Student: How does a nanobody grip a mostly helical surface where greasy side chains lie among charged ones? The target is a Tsi6 domain-containing protein from Pseudomonas.

Target sequence: MITIRSTQMDALQRERYLKYARRLVPEVQNSCSVMVQAETENTLLEKILLNLQQAEQYGLFEDRHTKVFVECCFLLGADFHLQPDINKVLNSEGLTADMKVFQMLKKIDASFI

Starting nanobody: QVQLVESGGGLVQPGGSLRLSCAASGFTSVIISMGWYRQAPGKQRELVARFIRWGLTNYADSVKGRFTISGDNAKNTVYLQMNSLKPEDTAVYYCNARAVTSPPSSELYDYWGQGTQVTVSS

The two are predicted to dock like this:
Amino acid sequence: MITIRSTQMDALQRERYLKYARRLVPEVQNSCSVMVQAETENTLLEKILLNLQQAEQYGLFEDRHTKVFVECCFLLGADFHLQPDINKVLNSEGLTADMKVFQMLKKIDASFI
Amino acid sequence: QVQLVESGGGLVQPGGSLRLSCAASGFTSVIISMGWYRQAPGKQRELVARFIRWGLTNYADSVKGRFTISGDNAKNTVYLQMNSLKPEDTAVYYCNARAVTSPPSSELYDYWGQGTQVTVSS
């Protein structure tokens, strides 16, 4: 019973993300360019869906936050968010989503120190 | 690989303005951030202004309110608008870019331009 309900919630979540992810495909092809040039539209779509699920686990829900997170995945590697300093920021209970993204970007480019 | 070409330097009177441009080429790379550094004779190179592609900017305290960094994505170009120029702004100005290349990596590579001279003098 719990497994069946969890499966239904996953399907609803996937349907919501699918519409947004389809819109992101051409934006990622443009903004990430050479980094994704070998990807098909289908492989991009699947990767974007996974990235959006991961962003939500960090409390990132708004388009302006999730788009940055998705682009970081393609530009810096799918595991970029697991780097200790970045992961600590993304898991912080004391930061808003805006502050999470702001501090994550500072860690990515040390020249903002 | 990214190549950077600066332009727009020159001689200007105190209180005047200049606009520096830095054109980036190298379509095998994606630029993460761009900035301007300056070096006066006998001094260390210092940050002037920098932005990261997702909208963060950083300015040296000595130029806040006078200088503005901006970009033109269609031309792969960054600009530094310098207003209310002072003699202490005299320096060689260098464009810097940090970029990634395929495959994806959290290691950013630094690229530097040759520099353009800015002289603020009566």

Tutor: It must cover nonpolar surface while giving buried polar groups partners to replace water. Every structure and binding outcome here is computed, not measured. Numbering runs sequentially along each chain, not by an antibody scheme.

Student: How does a design with binder mutations R53->K in CDR2 and S102->P in CDR3 stack up against the start?

Tutor: Behind it, in predicted binding. Like arginine, K53 hydrogen-bonds to the target's S31 backbone and touches L75, while P102 settles against target V34. However, binder P103 replaces P104 against target M35, and binder S33 loses its hydrogen bond to target D109. Either mutation could be responsible.

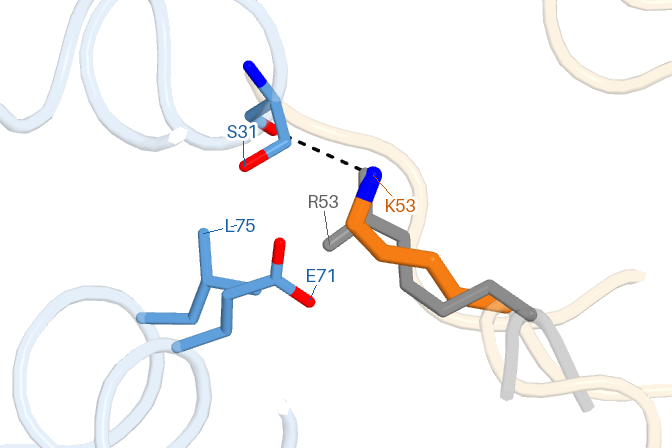
R53->K near target S31, E71 and L75, with the old side chain gray, the new one orange and target residues blue. The close-ups each come from a single predicted structure, whose polar contacts are dashed; some don't hold up in repeat predictions, and the text doesn't count them.

Student: Do R53->M and P104->V enhance binding?

Tutor: No, predicted binding falls sharply. Methionine still touches target L75, but its side chain cannot donate a hydrogen bond to S31. V104 loses proline's contacts with target M35 and F74. Both losses may matter.

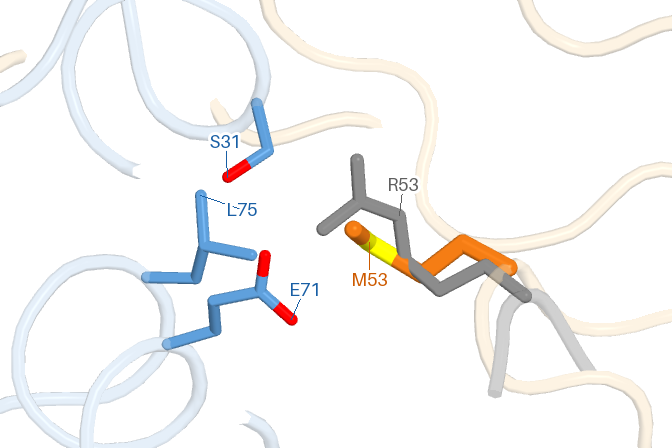
R53->M near target S31, E71 and L75.

Student: Are W54->F in CDR2 and R98->L in CDR3 expected to increase affinity?

Tutor: No, a large decrease is expected, with no reliable binding arrangement. W54 nestles among target V68, E71, C72, L75 and L105 and hydrogen-bonds to E71, whereas R98 only grazes the target. Phenylalanine is smaller and lacks the ring NH, which makes it a suspect, though the pairing leaves that uncertain.

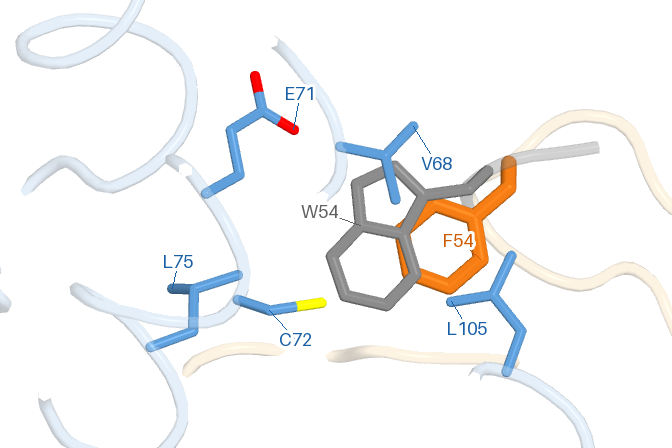
W54->F laid onto the earlier pose, with target V68, E71, C72, L75 and L105.

Student: Would T28->N in CDR1 raise or lower binding?

Tutor: Raise it, the prediction says, so this design becomes the current lead. Both residues merely brush target V34, leaving the gain unexplained locally. Elsewhere, binder L108 now meets target F112.

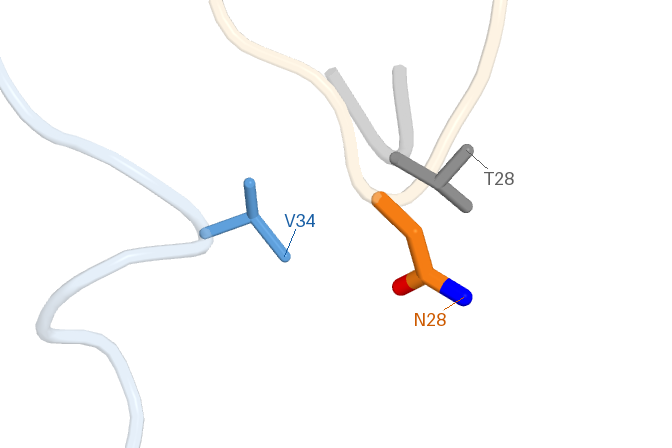
T28->N near target V34.

Student: Would R98->G outcompete the current lead?

Tutor: Plausibly not; the models look evenly matched, so the lead stays. In that lead, R98 forms a salt bridge and a backbone hydrogen bond with target D109 and lies against F112. Glycine gives up nearly all of this, but new contacts from binder S33 to target F112 and binder Y37 to target I113 may compensate.

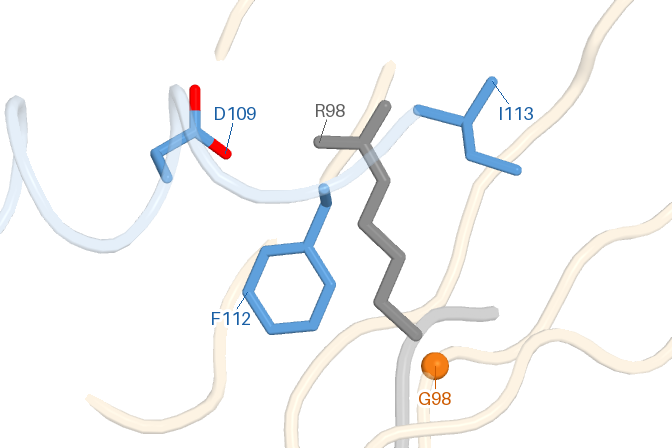
R98->G near target D109, F112 and I113.

Student: Assess whether R53->E and W54->R damage binding.

Tutor: They do; predicted binding suffers badly, and no dependable pose emerges. The lead's R53 forms a salt bridge with target E71, so glutamate would set like charges together. Arginine at 54 would bring charge into tryptophan's largely nonpolar pocket. Either could be costly.

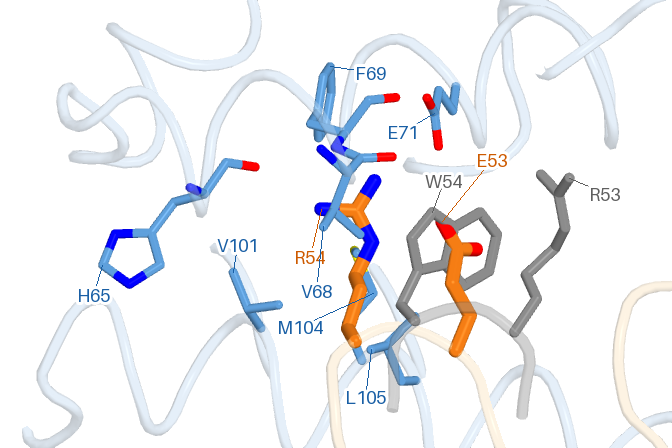
W54->R and R53->E laid onto the earlier pose, with target residues including V68, E71 and L105.

Student: How do P103->W and P104->I in CDR3 compare with the current lead?

Tutor: They come out behind in predicted binding. P104 rests on target M35 and F74, and P103 skims M35, but neither replacement makes lasting contact. Prolines restrict the backbone, so these may help shape the loop.

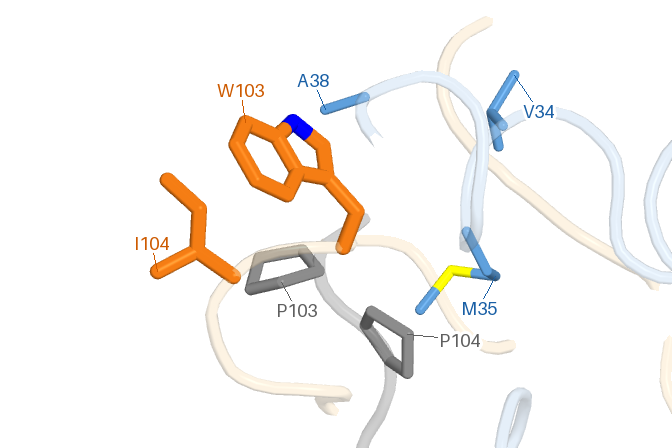
P104->I and P103->W, with the old binder laid onto the new pose, near target V34, M35 and A38.

Student: Does R53->G enhance binding?

Tutor: No, modelled binding drops steeply, leaving no credible pose. Glycine cannot supply arginine's hydrogen bond to target S31, salt bridge to E71 or contact with L75, and it may loosen the loop. Here the loss traces to position 53 alone.

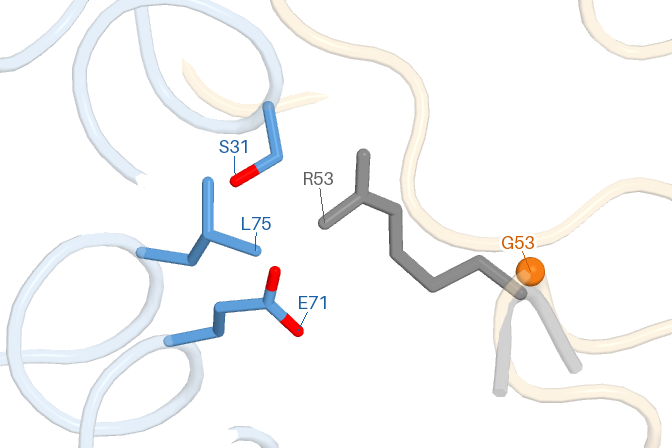
R53->G near target S31, E71 and L75.

Student: Should S33->G in CDR1 and V100->N in CDR3 increase affinity?

Tutor: No real change is expected, and the lead stands. N100 keeps valine's contact with target M35 and trades packing against L75 for a hydrogen bond to its backbone. The pose shifts, and binder positions 33 and 98 lose their bonds to target D109, while binder I32 reaches target L76 and binder Y37 reaches I113. Gains and losses seem to cancel.

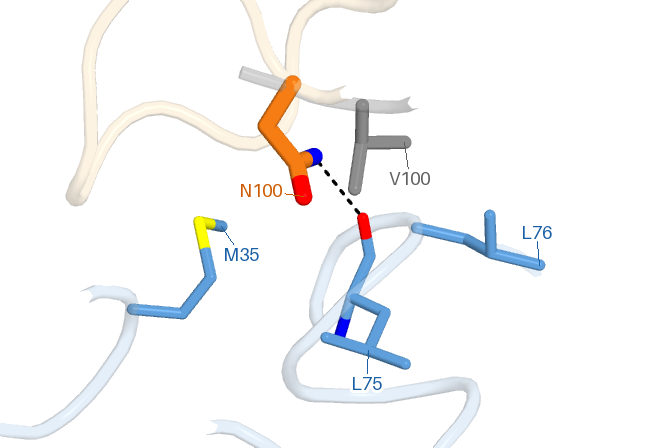
V100->N near target M35, L75 and L76.

Student: Would R53->L with L108->S in CDR3 raise or lower binding?

Tutor: Lower it greatly, most likely, as the prediction finds no convincing pose. Leucine cannot reproduce arginine's polar bonds to target S31 and E71, and serine offers little to replace L108 against target F112. The glycine result suggests that losing R53 could suffice.

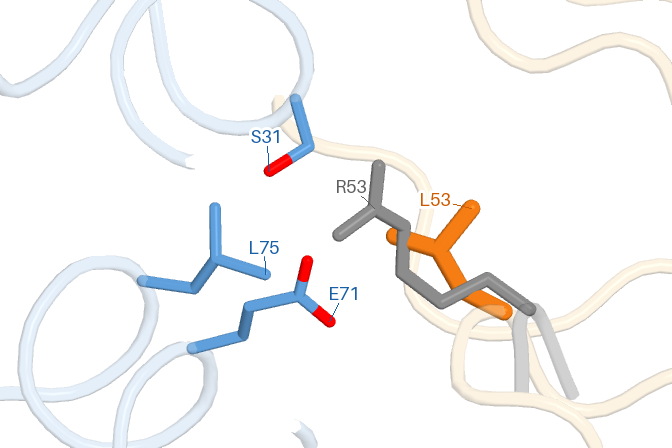
R53->L near target S31, E71 and L75.

Student: Would W54->A outcompete the current lead?

Tutor: No, it is predicted to lose. Alanine only grazes target V68 and L105, vacating most of the pocket and dropping the hydrogen bond to E71. Still, it fares less badly than the paired mutations involving F54 or R54, so lost bulk alone probably doesn't explain those.

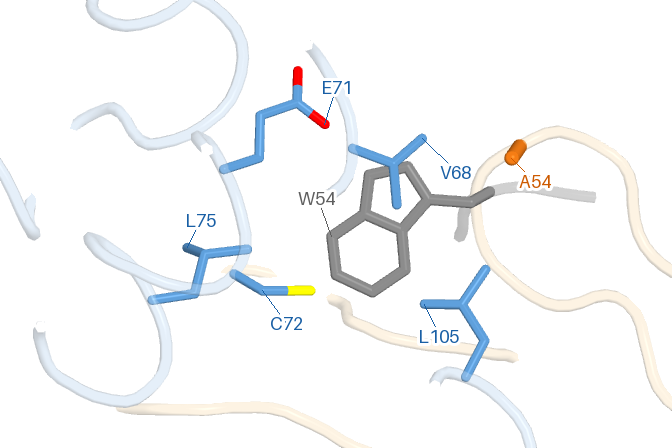
W54->A near target V68, E71, C72, L75 and L105.

Student: Does R98->S damage binding?

Tutor: It doesn't; predicted binding holds steady, and the lead is unchanged. Serine abandons target D109 and F112, while binder I52, L56 and N58 take over from L108 against F112. As with glycine, this salt bridge appears dispensable.

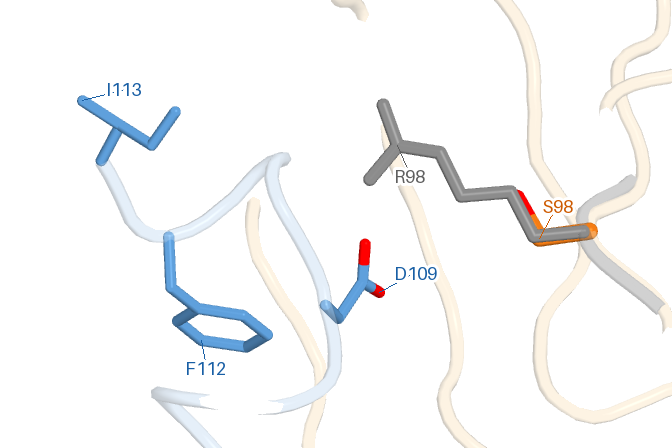
R98->S near target D109, F112 and I113.

Student: Where do T101->I and P104->F in CDR3 stand against the current lead?

Tutor: Behind it, by prediction. T101 only brushes target M35, while P104 lies against M35 and F74. The pose shifts, and neither replacement holds any contact. Extra hydrophobic surface presumably achieves little unless the loop presents it to the target.

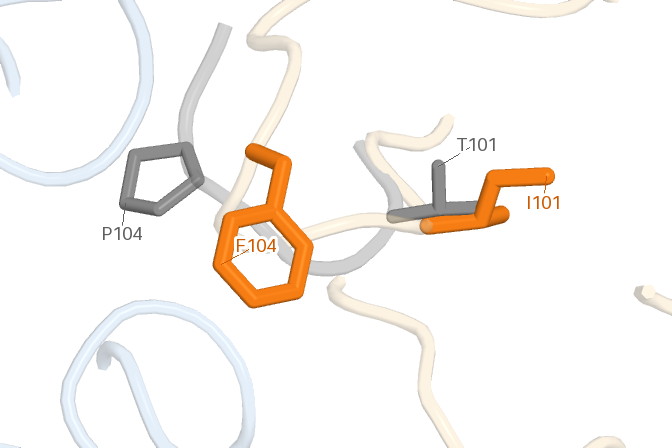
P104->F and T101->I, with the old binder laid onto the new pose and no target residue close enough to draw.

Student: Do R98->G and L108->R together enhance binding?

Tutor: Yes, predicted binding improves, making this the current lead. G98 again sheds the bonds to target D109. R108 keeps leucine's contact with target F112, and also lies against S111 and hydrogen-bonds to it, a job suited to a long chain with a polar tip. Since R98->G alone is neutral, R108 probably drives the gain, though it may need the room glycine leaves.

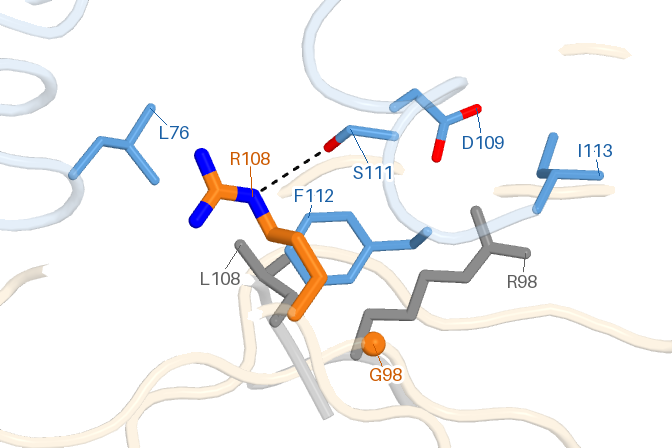
L108->R and R98->G near target L76, D109, S111, F112 and I113.

Student: Are S102->P and S106->P in CDR3 expected to increase affinity?

Tutor: No, a decrease is expected. In this lead, S102 hydrogen-bonds to the backbone of target V34. Proline touches V34 and M35 but cannot donate that bond, and binder P104 slips off target M35 and L76. Position 106 has no stable contact either way, although either new proline could distort the loop.

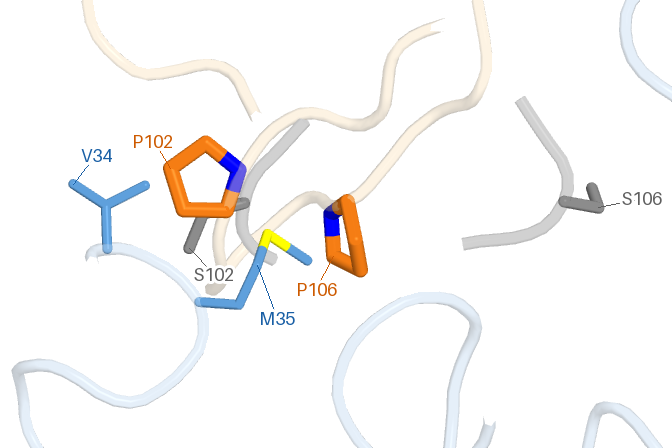
S102->P and S106->P near target V34 and M35.

Student: Would N58->I in CDR2 and S102->W raise or lower binding?

Tutor: Raise it, according to the prediction, so both are kept. W102 gives up serine's hydrogen bond but spreads across target V34, M35, Q37 and A38. I58 just skims target K106 and D109, where asparagine has no regular contact. Binder R108 also gains a hydrogen bond to the target's L76 backbone. The broad ring is the likelier contributor, but neither mutation appears alone.

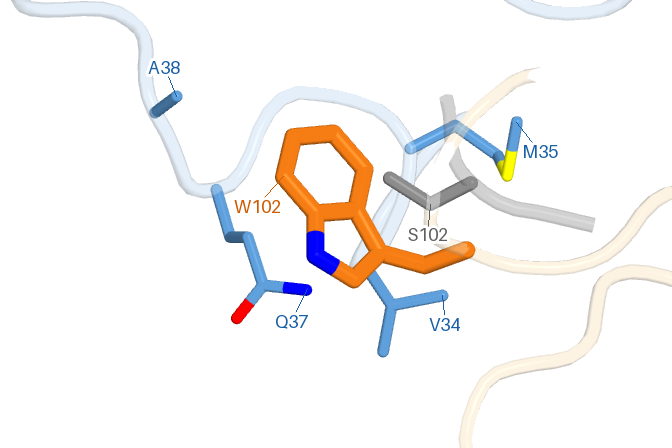
S102->W near target V34, M35, Q37 and A38.

Student: Which design is best overall?

Tutor: That last one, carrying T28->N, N58->I, R98->G, S102->W and L108->R. Its modelled interface is confident, and its predicted binding far exceeds the start's.

Final nanobody: QVQLVESGGGLVQPGGSLRLSCAASGFNSVIISMGWYRQAPGKQRELVARFIRWGLTIYADSVKGRFTISGDNAKNTVYLQMNSLKPEDTAVYYCNAGAVTWPPSSERYDYWGQGTQVTVSS

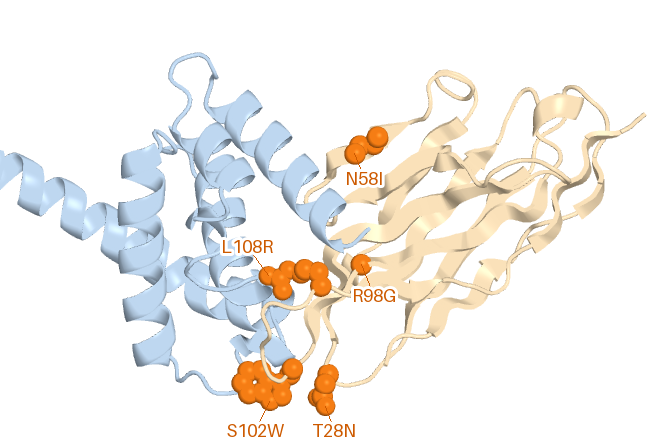
The final complex, target pale blue and binder pale orange, with side chains that differ from the start as orange spheres.

Student: So what does this target want from a binder?

Tutor: The predictions favor tryptophan at binder position 54, filling the pocket around target V68, C72, L75 and L105 while bonding to E71, and arginine at 53, reaching the S31 backbone. Nonpolar binder residues V30, I32 and V100 cover the target's M35, L75 and F112 patch, though N100 is tolerated alongside G33. Binder L56 covers target F102 and L105, while binder R50 and S33 satisfy target D109.

In CDR3, they favor a broad aromatic at 102 over target V34 to A38, and arginine at 108 beside target L76, S111 and F112, with 98 free to be small. Asparagine at 28 is favored for no clear reason. They argue against replacing R53 or W54 and, on evidence from paired mutations only, against putting proline at 102 or swapping P104 for a larger hydrophobic residue.